A nanobody against Acuticoccus CysQ, one mutant at a time

The starting design was a 120-residue nanobody that lay across loops, strands and helices of its target, the 3'(2'),5'-bisphosphate nucleotidase CysQ from Acuticoccus. All structures and binding effects here were computed, and would need experiments to confirm them.

Target sequence: MAADDVARDTALLVEAVRTAGTLARRFFDGDVKSWMKDDASPVSEADIAVDQRLSEILRAARPGYGWLSEELGFAGEGMRTFVVDPIDGTRAFLRKERAWSVVAAVVERGRPVAAAVFEPMRDACYTATVGTGAFRNGERLHVSMRTSLDGAQVALPGPLYRDGGFREAGVERCKWIPSLALRLARVGEGRIDGCVTKQGPHHWDLAAADLIVHEAGGTLTTLTGTVLRYDTDATSHGPAVAGPLGLVDALRRLAVAHESRAA

Starting nanobody: EVQLVESGGGVVQPGGSLRLSCAASGFTLGIYFAYWYRQAAGIERELIARISYEGETSYVDSVKGRFTISRDNSENTMYLQMNSLRAEDTGLYYCAKKDHYSYEPLGVIWGQGTLVTVSS

In silico complex, binder last:
């Protein structure tokens, strides 16, 4: 395994997301055209431009890597693939709210091996390289040591909190953070204990933050308790659960019980 | 082949001490997060201690001040020093590591466990 090579990929991702984040910020500060996609999710000229800029930087540096991004789609296959979300939290971006991010990962054998999540409005860059740890602006991150649901700070959908037994278990629902990558990064920081997602996040929403949580000593899993794979043709995922290893099973059991009742 | 083997369990009186070992083979322990869990009869395994890549240690509240996790990279072995043992510390103790590419649940590789019994 070429550990030095993966470390160079992380440095490349950081350069790319910071450059693209500067571009995104210029759009954020001005008027930006937007429209609704077929699935009723918004997209803007900033999303397209940022995705193109990331593609230019990353693919020039690694022409043999595959590509997958939200706005540019799939291009090519390789042992390693860039997986990119140009603006995670587009709704917040369009409302001029500050909690959005630029997200990039390198995926190898279905798992992320290098990751960068950049929050331009806070100048916060989260990074991880497999086997070396997770960082925010160079400061090392660790997930919390929470094991009990009572008092746990968890980012999760409101309906799930109300109807899924989380409130009754004493879970405290975190204030809304529109960017899923930033919710997961906050788990990696230990600032919140856990996260439960909705059905529907895609590879590009999850891959970078997955590595950040993993390298901070936590996990992100499916409702069956397995790690997620980012090399499948179907790019969307069911609900997922993230947190310290001592808490994640308890969160998962509640989420599984809710899914069973809703079916 | 990746293996974790726990040892050092036994019977001890309340207030006593034990030192558990977790010998790793097939991988270098010091480049992974590693964990101690315990399982009392009839309940789920619970995390009790974690040691990071850089050697930073963390504990759940029920063992803080009584248990110390450590690692000896030259022996490729992790330890759990347990002091001031109580009856509620009785259980099967496992070491574990997070494996990035594992298809196992949680991405975790477990040892077989070593039994600790605290009784008068």
């Amino acid at each position: 395994m070429a550990a030095d090579d993966v470390a160079r990929d992380t440095a490349l991702l950081v350069e790319a997301v910071r450059t693209a984040g500067t571009l995104a910020r210029r759009f954020f500060d001005g008027d930006v055209k937007s429209w609704m996609k077929d699935d009723a999710s918004p997209v803007s000229e900033a999303d397209i431009a940022v995705d193109q800029r990331l593609s230019e930087i990353l693919r020039a540096a690694r022409p043999g890597y595959g590509w997958l991004s939200e706005e540019l789609g799939f291009a090519g296959e390789g042992m390693r693939t860039f997986v990119v979300d140009p603006i995670d939290g587009t709704r917040a971006f369009l409302r001029k709210e500050r909690a959005w991010s630029v997200v990039a990962a390198v995926v190898e054998r279905g798992r992320p091996v290098a990751a960068a999540v950049f929050e331009p409005m806070r100048d916060a860059c989260y990074t991880a390289t497999v086997g070396t740890g997770a960082f925010r602006n160079g400061e090392r991150l660790h997930v919390s040591m929470r094991t009990s649901l009572d008092g746990a700070q968890v980012a999760l959908p409101g309906p799930l909190y109300r109807d899924g037994g989380f409130r009754e278990a004493g879970v405290e629902r975190c204030k809304w953070i529109p960017s899923l990558a930033l919710r997961l990064a906050r788990v990696g920081e230990g600032r919140i204990d856990g996260c439960v997602t909705k059905q529907g996040p895609h590879h590009w929403d999850l891959a970078a933050a997955d590595l950040i949580v993993h390298e901070a000593g936590g996990t992100l899993t499916t409702l069956t308790g397995t790690v997620l794979r980012y090399d499948t043709d179907a790019t969307s995922h069911g609900p997922a659960v993230a947190g310290p290893l001592g808490l994640v099973d308890a969160l998962r059991r509640l989420a599984v019980a809710h899914e069973s009742r809703a079916a | 082949e990746v293996q974790l083997v726990e040892s050092g369990g036994g019977v001890v009186q309340p207030g006593g001490s034990l030192r558990l070992s977790c010998a790793a083979s097939g991988f270098t322990l010091g480049i992974y997060f590693a964990y101690w869990y315990r399982q009392a009869a009839g309940i789920e395994r619970e995390l009790i201690a974690r040691i990071s890549y850089e050697g930073e240690t963390s504990y759940v509240d029920s063992v803080k001040g009584r248990f110390t996790i450590s690692r000896d990279n030259s022996e490729n072995t992790m330890y759990l020093q347990m002091n001031s043992l109580r009856a509620e510390d009785t259980g099967l103790y496992y070491c574990a590591k997070k494996d990035h590419y594992s298809y196992e649940p949680l991405g975790v590789i477990w040892g077989q466990g070593t039994l600790v019994t605290v009784s008068s």

Numbering runs sequentially along each chain, without an antibody scheme. In the binder's first loop, CDR1, Phe33 and Tyr35 met the target around Gly217. CDR2 faced the target's stretch from Arg140 to Met145, while CDR3 reached its Arg109, Arg111, His214, Thr219 and Arg229. This design was the first parent, meaning the best so far, from which each mutant was made and against which it was judged.

Scoring phenylalanine in place of Tyr101 suggested essentially unchanged binding in the model. Both rings rested against target Arg109 and Arg111, and phenylalanine also reached Met1 and Val113. The hydroxyl at this CDR3 position therefore seemed dispensable in the starting design, which remained the parent.

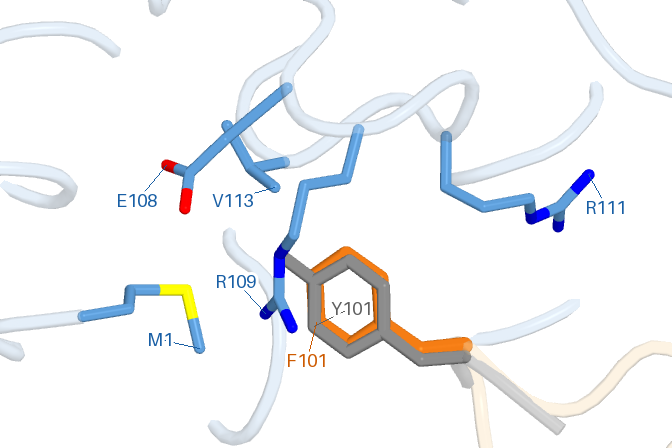
Phenylalanine (orange) in place of Tyr101 (gray), with target residues including Arg109, Arg111 and Val113 in blue. Here and below, any dashes link polar atoms that lie close in one sampled model; the text counts only contacts that most of the models share.

The predicted effect of methionine in place of Ala34, arginine in place of Glu56 and isoleucine in place of His100 was favorable. Position 34 had no steady target contact either way. In CDR2, Arg56 hydrogen-bonded to target His142, which glutamate had only leaned on. In CDR3, Ile100 gave up histidine's hydrogen bonds to target Pro112 and His214 but still nestled among Arg111, Pro112, Val130 and His214, a partly nonpolar patch that plausibly suited it. No single mutation could be credited, and all three passed into the new parent.

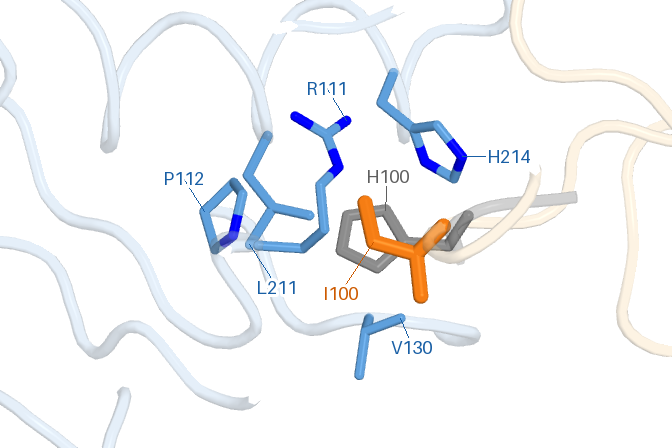
Isoleucine in place of His100, among target Arg111, Pro112, Val130 and His214.

For glycine in place of Ser52, isoleucine in place of Lys98 and aspartate in place of Pro105, the prediction was strongly unfavorable. Ser52 and Pro105 had only grazed the target, whereas Lys98 had hydrogen-bonded to its Thr219 and lain along His214 and Leu245. An isoleucine side chain cannot make that bond, but the mutant could not be placed reliably and the cause remained open.

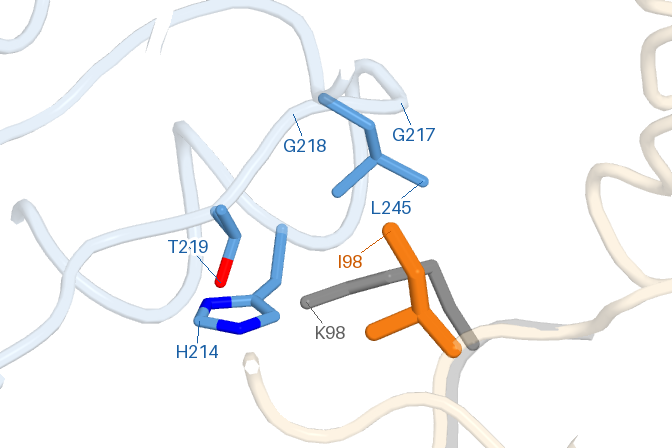
Isoleucine in place of Lys98, near target His214, Thr219 and Leu245.

Binding was evaluated for threonine in place of Tyr101, which was predicted to hurt it badly. In this parent, tyrosine hydrogen-bonded to target Glu108 besides lying against Arg109 and Arg111. No dependable pose emerged, but short, branched threonine probably could not replace the broad face that a ring offers to arginines.

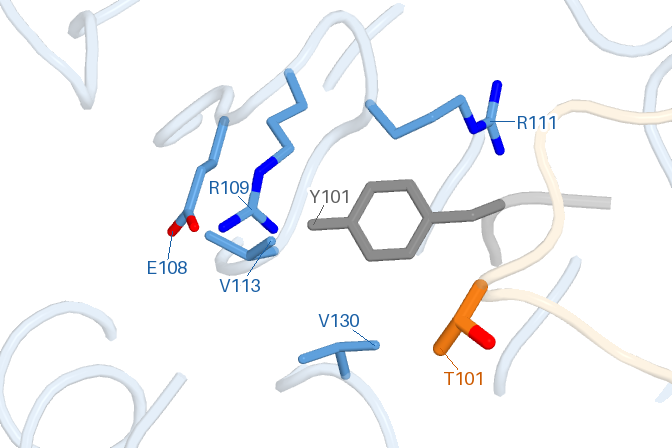
Threonine in place of Tyr101, beside target Glu108, Arg109 and Arg111.

Scoring arginine in place of Tyr101 suggested far poorer computed binding. Its placement was uncertain. Although arginine could in principle pair with target Glu108, it would also bring positive charge beside Arg109 and Arg111, with no aromatic ring to cover them.

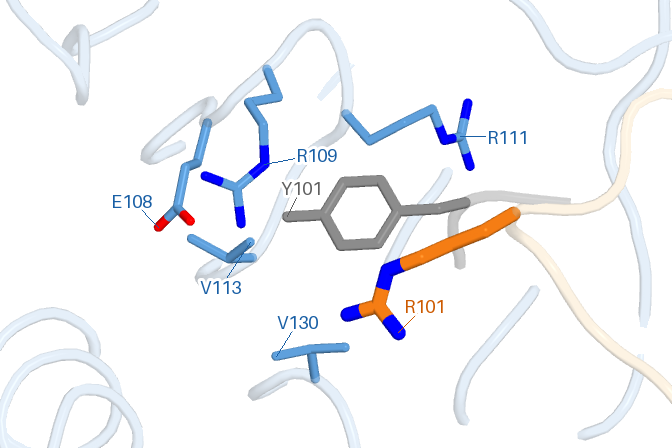
Arginine in place of Tyr101, with target Glu108, Arg109 and Arg111.

The modelled effect of phenylalanine in place of Leu106 was severely detrimental. This CDR3 leucine had used its backbone to hydrogen-bond to target Thr219 and Gly225. Phenylalanine kept the Gly225 bond and reached target Thr221, Val248, Asp249 and Arg252. However, Thr219 lost its bonds to binder positions 106 and 98, and binder Tyr101 lost its bond to target Glu108. The bulky ring apparently gained contact by disturbing the loop's hydrogen bonds.

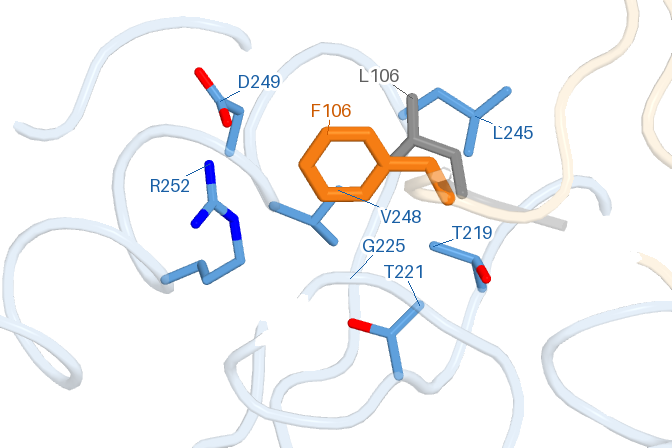
Phenylalanine in place of Leu106, near target Thr219, Gly225, Val248 and Arg252.

With glycine in place of Tyr35, aspartate in place of Glu54 and isoleucine in place of Asp99, the computed verdict was highly unfavorable. Tyr35 had hydrogen-bonded to the backbone of target Gly217, Glu54 had formed a salt bridge with target Arg140, and Asp99 had made little contact. Removing one side chain and shortening another might have broken those links, though no trustworthy structure showed it.

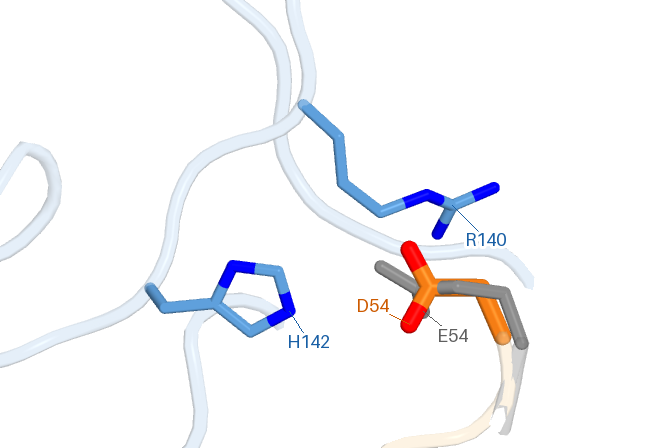
Aspartate in place of Glu54, laid onto the parent's pose beside target Arg140 and His142.

Binding was evaluated for tryptophan in place of Ile100, which greatly weakened it in the prediction. The model found no convincing arrangement. The niche formed by target Arg111, Pro112, Val130 and His214 had accepted histidine and isoleucine, and was perhaps too small for a double ring.

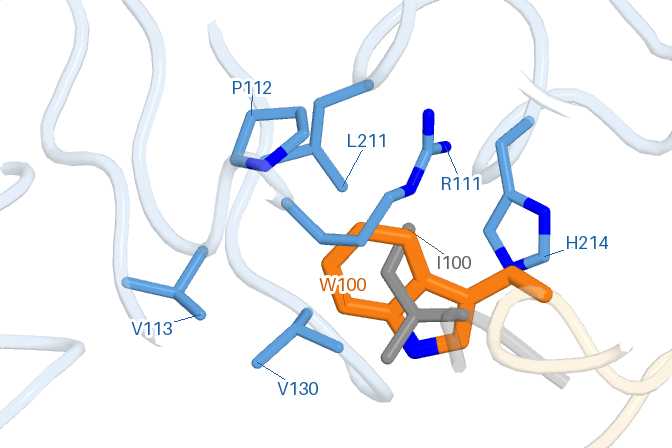
Tryptophan in place of Ile100, among target Arg111, Pro112, Val130 and His214.

Scoring alanine in place of Glu104 suggested about the same predicted binding. Neither residue held a steady contact with the target, so this charge seemed to matter little despite sitting in CDR3. The parent kept its glutamate.

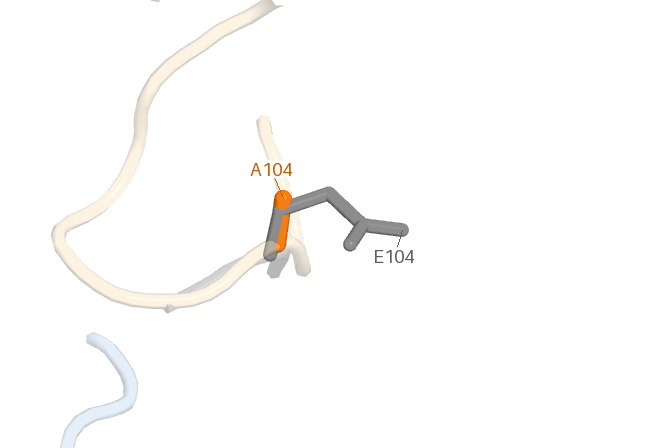
Alanine in place of Glu104, with no target residue near enough to draw.

The expected effect of aspartate in place of Glu54, histidine in place of Tyr59 and leucine in place of Tyr101 was sharply detrimental. Glu54 had linked to target Arg140 and His142, while Tyr59 had only brushed target Met145. A shorter acid or the missing ring at 101 could each have contributed, but the mutations were not separated and the pose was unresolved.

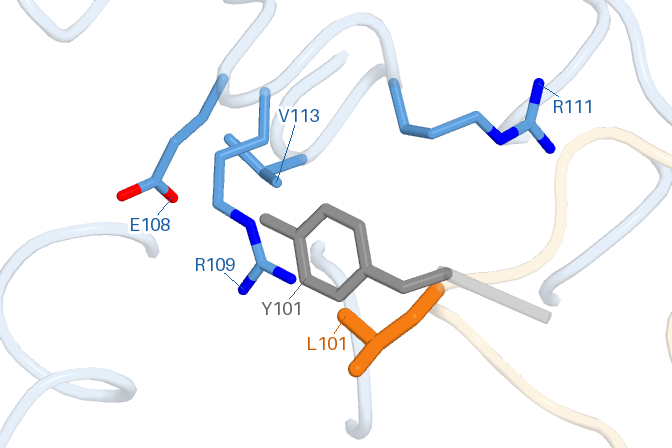
Leucine in place of Tyr101, laid onto the parent's pose near target Glu108, Arg109 and Arg111.

For tyrosine in place of Ile31, tyrosine in place of Lys98 and isoleucine in place of Tyr103, the prediction was very unfavorable. Ile31 had been peripheral, but Lys98 and Tyr103 had hydrogen-bonded to target Thr219 and Arg229, respectively. Losing those CDR3 contacts was a possible explanation, with no reliable complex to check it against.

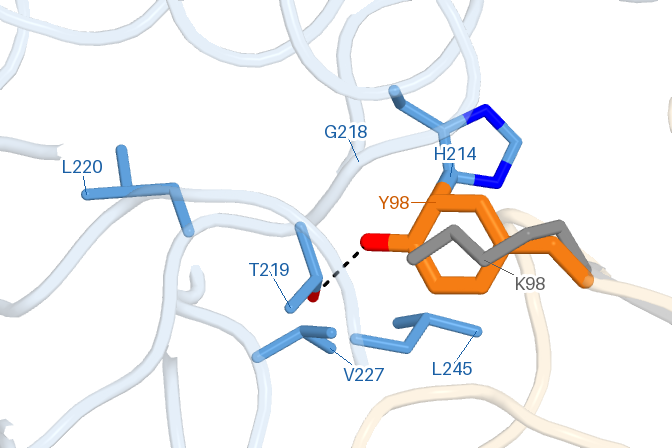
Tyrosine in place of Lys98, beside target His214, Thr219 and Leu245.

Binding was evaluated for valine in place of Tyr35, threonine in place of Arg50 and serine in place of Leu106, which together hurt it severely in the model. The original residues had all hydrogen-bonded to target backbone, at Gly217, Val143 and Gly225, respectively. The mutant sat differently, with Val35 and Ser106 making no lasting contact and Thr50 meeting target Ala263. The old contacts had probably helped set the binder's orientation.

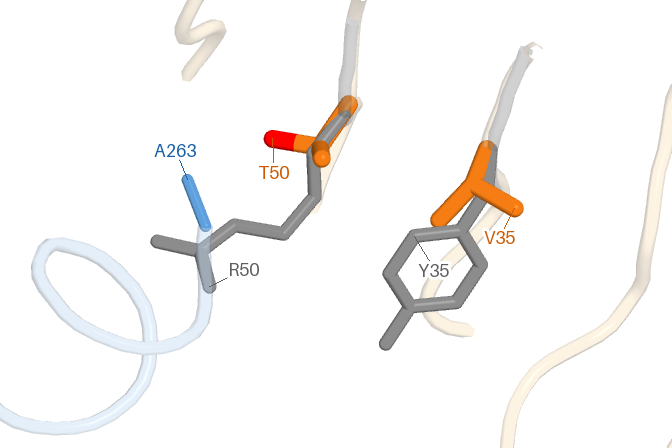
Threonine in place of Arg50 and valine in place of Tyr35, with target Ala263 and the parent laid onto the new pose.

Scoring phenylalanine in place of Ile100 suggested much poorer modelled binding. No pose was credible. Like tryptophan, phenylalanine is hydrophobic but bulkier than isoleucine, so size and shape seemed to limit what could fit between target Pro112, Val130 and His214.

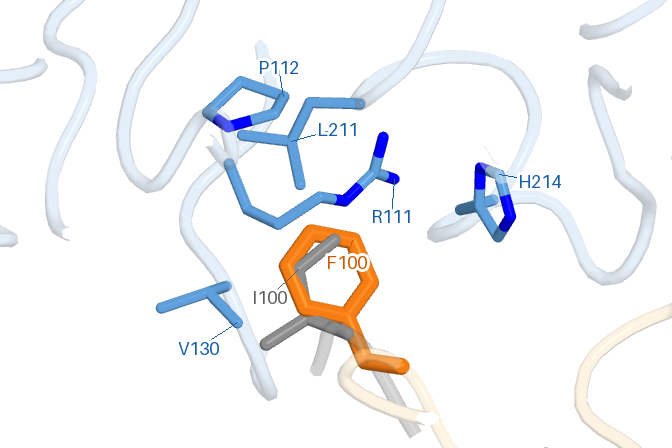
Phenylalanine in place of Ile100, among target Arg111, Pro112, Val130 and His214.

The computed effect of serine in place of Ile100, arginine in place of Tyr101 and glutamate in place of Gly107 was strongly detrimental. The binder could not be positioned with confidence. Arg101 had already been damaging alone, so little could be learned about shrinking residue 100 or replacing Gly107, which had skimmed target Val227.

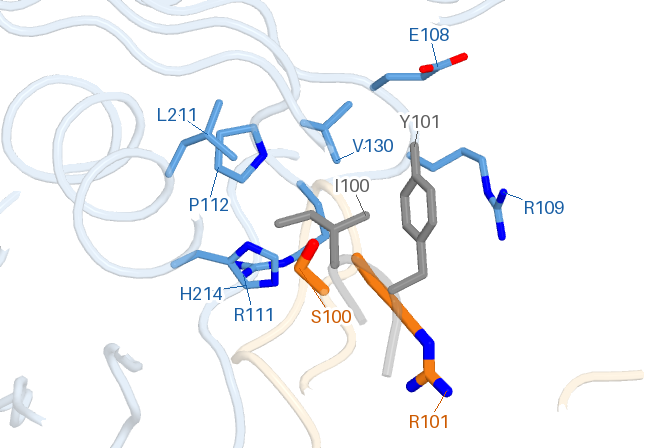
Serine in place of Ile100 and arginine in place of Tyr101, laid onto the parent's pose near target Arg109, Arg111 and His214.

For isoleucine in place of Tyr59, the prediction was unfavorable. This CDR2 position lost its faint contact with target Met145, too small a change to explain the result.

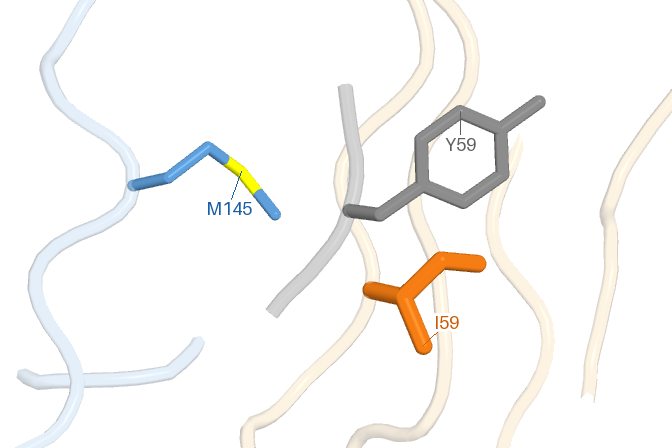
Isoleucine in place of Tyr59, with target Met145.

Binding was evaluated for tyrosine in place of Phe33, which was predicted to help it. The CDR1 ring still lay against target His142, Ala216 and Gly217, and the residue now hydrogen-bonded to His142 and the backbones of Leu141 and Ala216. The added hydroxyl apparently found polar partners without sacrificing the ring's fit. Elsewhere, binder Ile100 gained a backbone hydrogen bond to target His214, and binder Leu106 settled against target Leu245 and Val248. This mutation was kept.

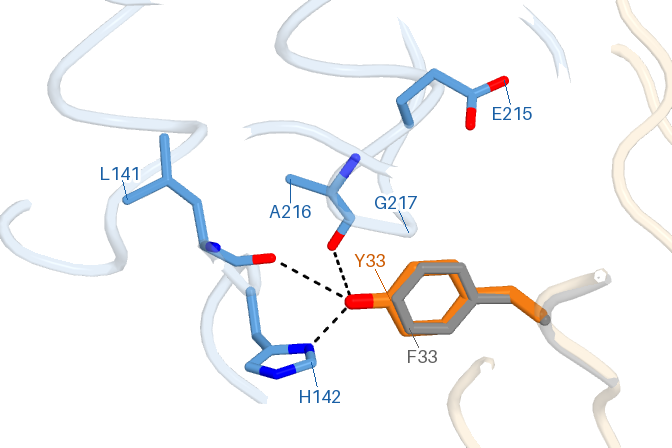
Tyrosine in place of Phe33, beside target Leu141, His142, Ala216 and Gly217.

That mutant, carrying Tyr33, Met34, Arg56 and Ile100, was the best design overall. It was predicted to bind far better than the start, with a confidently modelled interface.

Final nanobody: EVQLVESGGGVVQPGGSLRLSCAASGFTLGIYYMYWYRQAAGIERELIARISYEGRTSYVDSVKGRFTISRDNSENTMYLQMNSLRAEDTGLYYCAKKDIYSYEPLGVIWGQGTLVTVSS

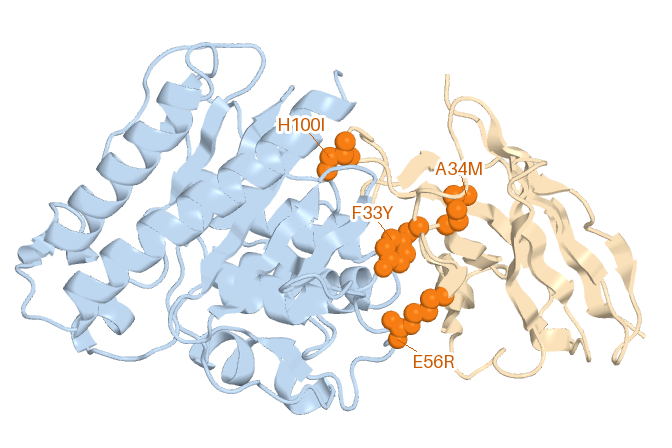
The final complex, with the target pale blue, the binder pale orange and side chains that differ from the start as orange spheres.

Against this target, the predictions favored side chains that fitted closely while preserving hydrogen bonds, many of them to target backbone. The clearest preferences were tyrosine at binder position 33, a medium-sized residue such as isoleucine at 100, an aromatic ring at 101 against the target's arginines, and leucine over phenylalanine at 106. Binder Tyr35, Arg50, Glu54, Lys98 and Tyr103 supplied further polar links and seemed worth keeping, although they were changed only in combinations, as were positions 34 and 56. Position 104 tolerated alanine. The predictions argued against bulky aromatics at 100, threonine or arginine at 101, and isoleucine at 59.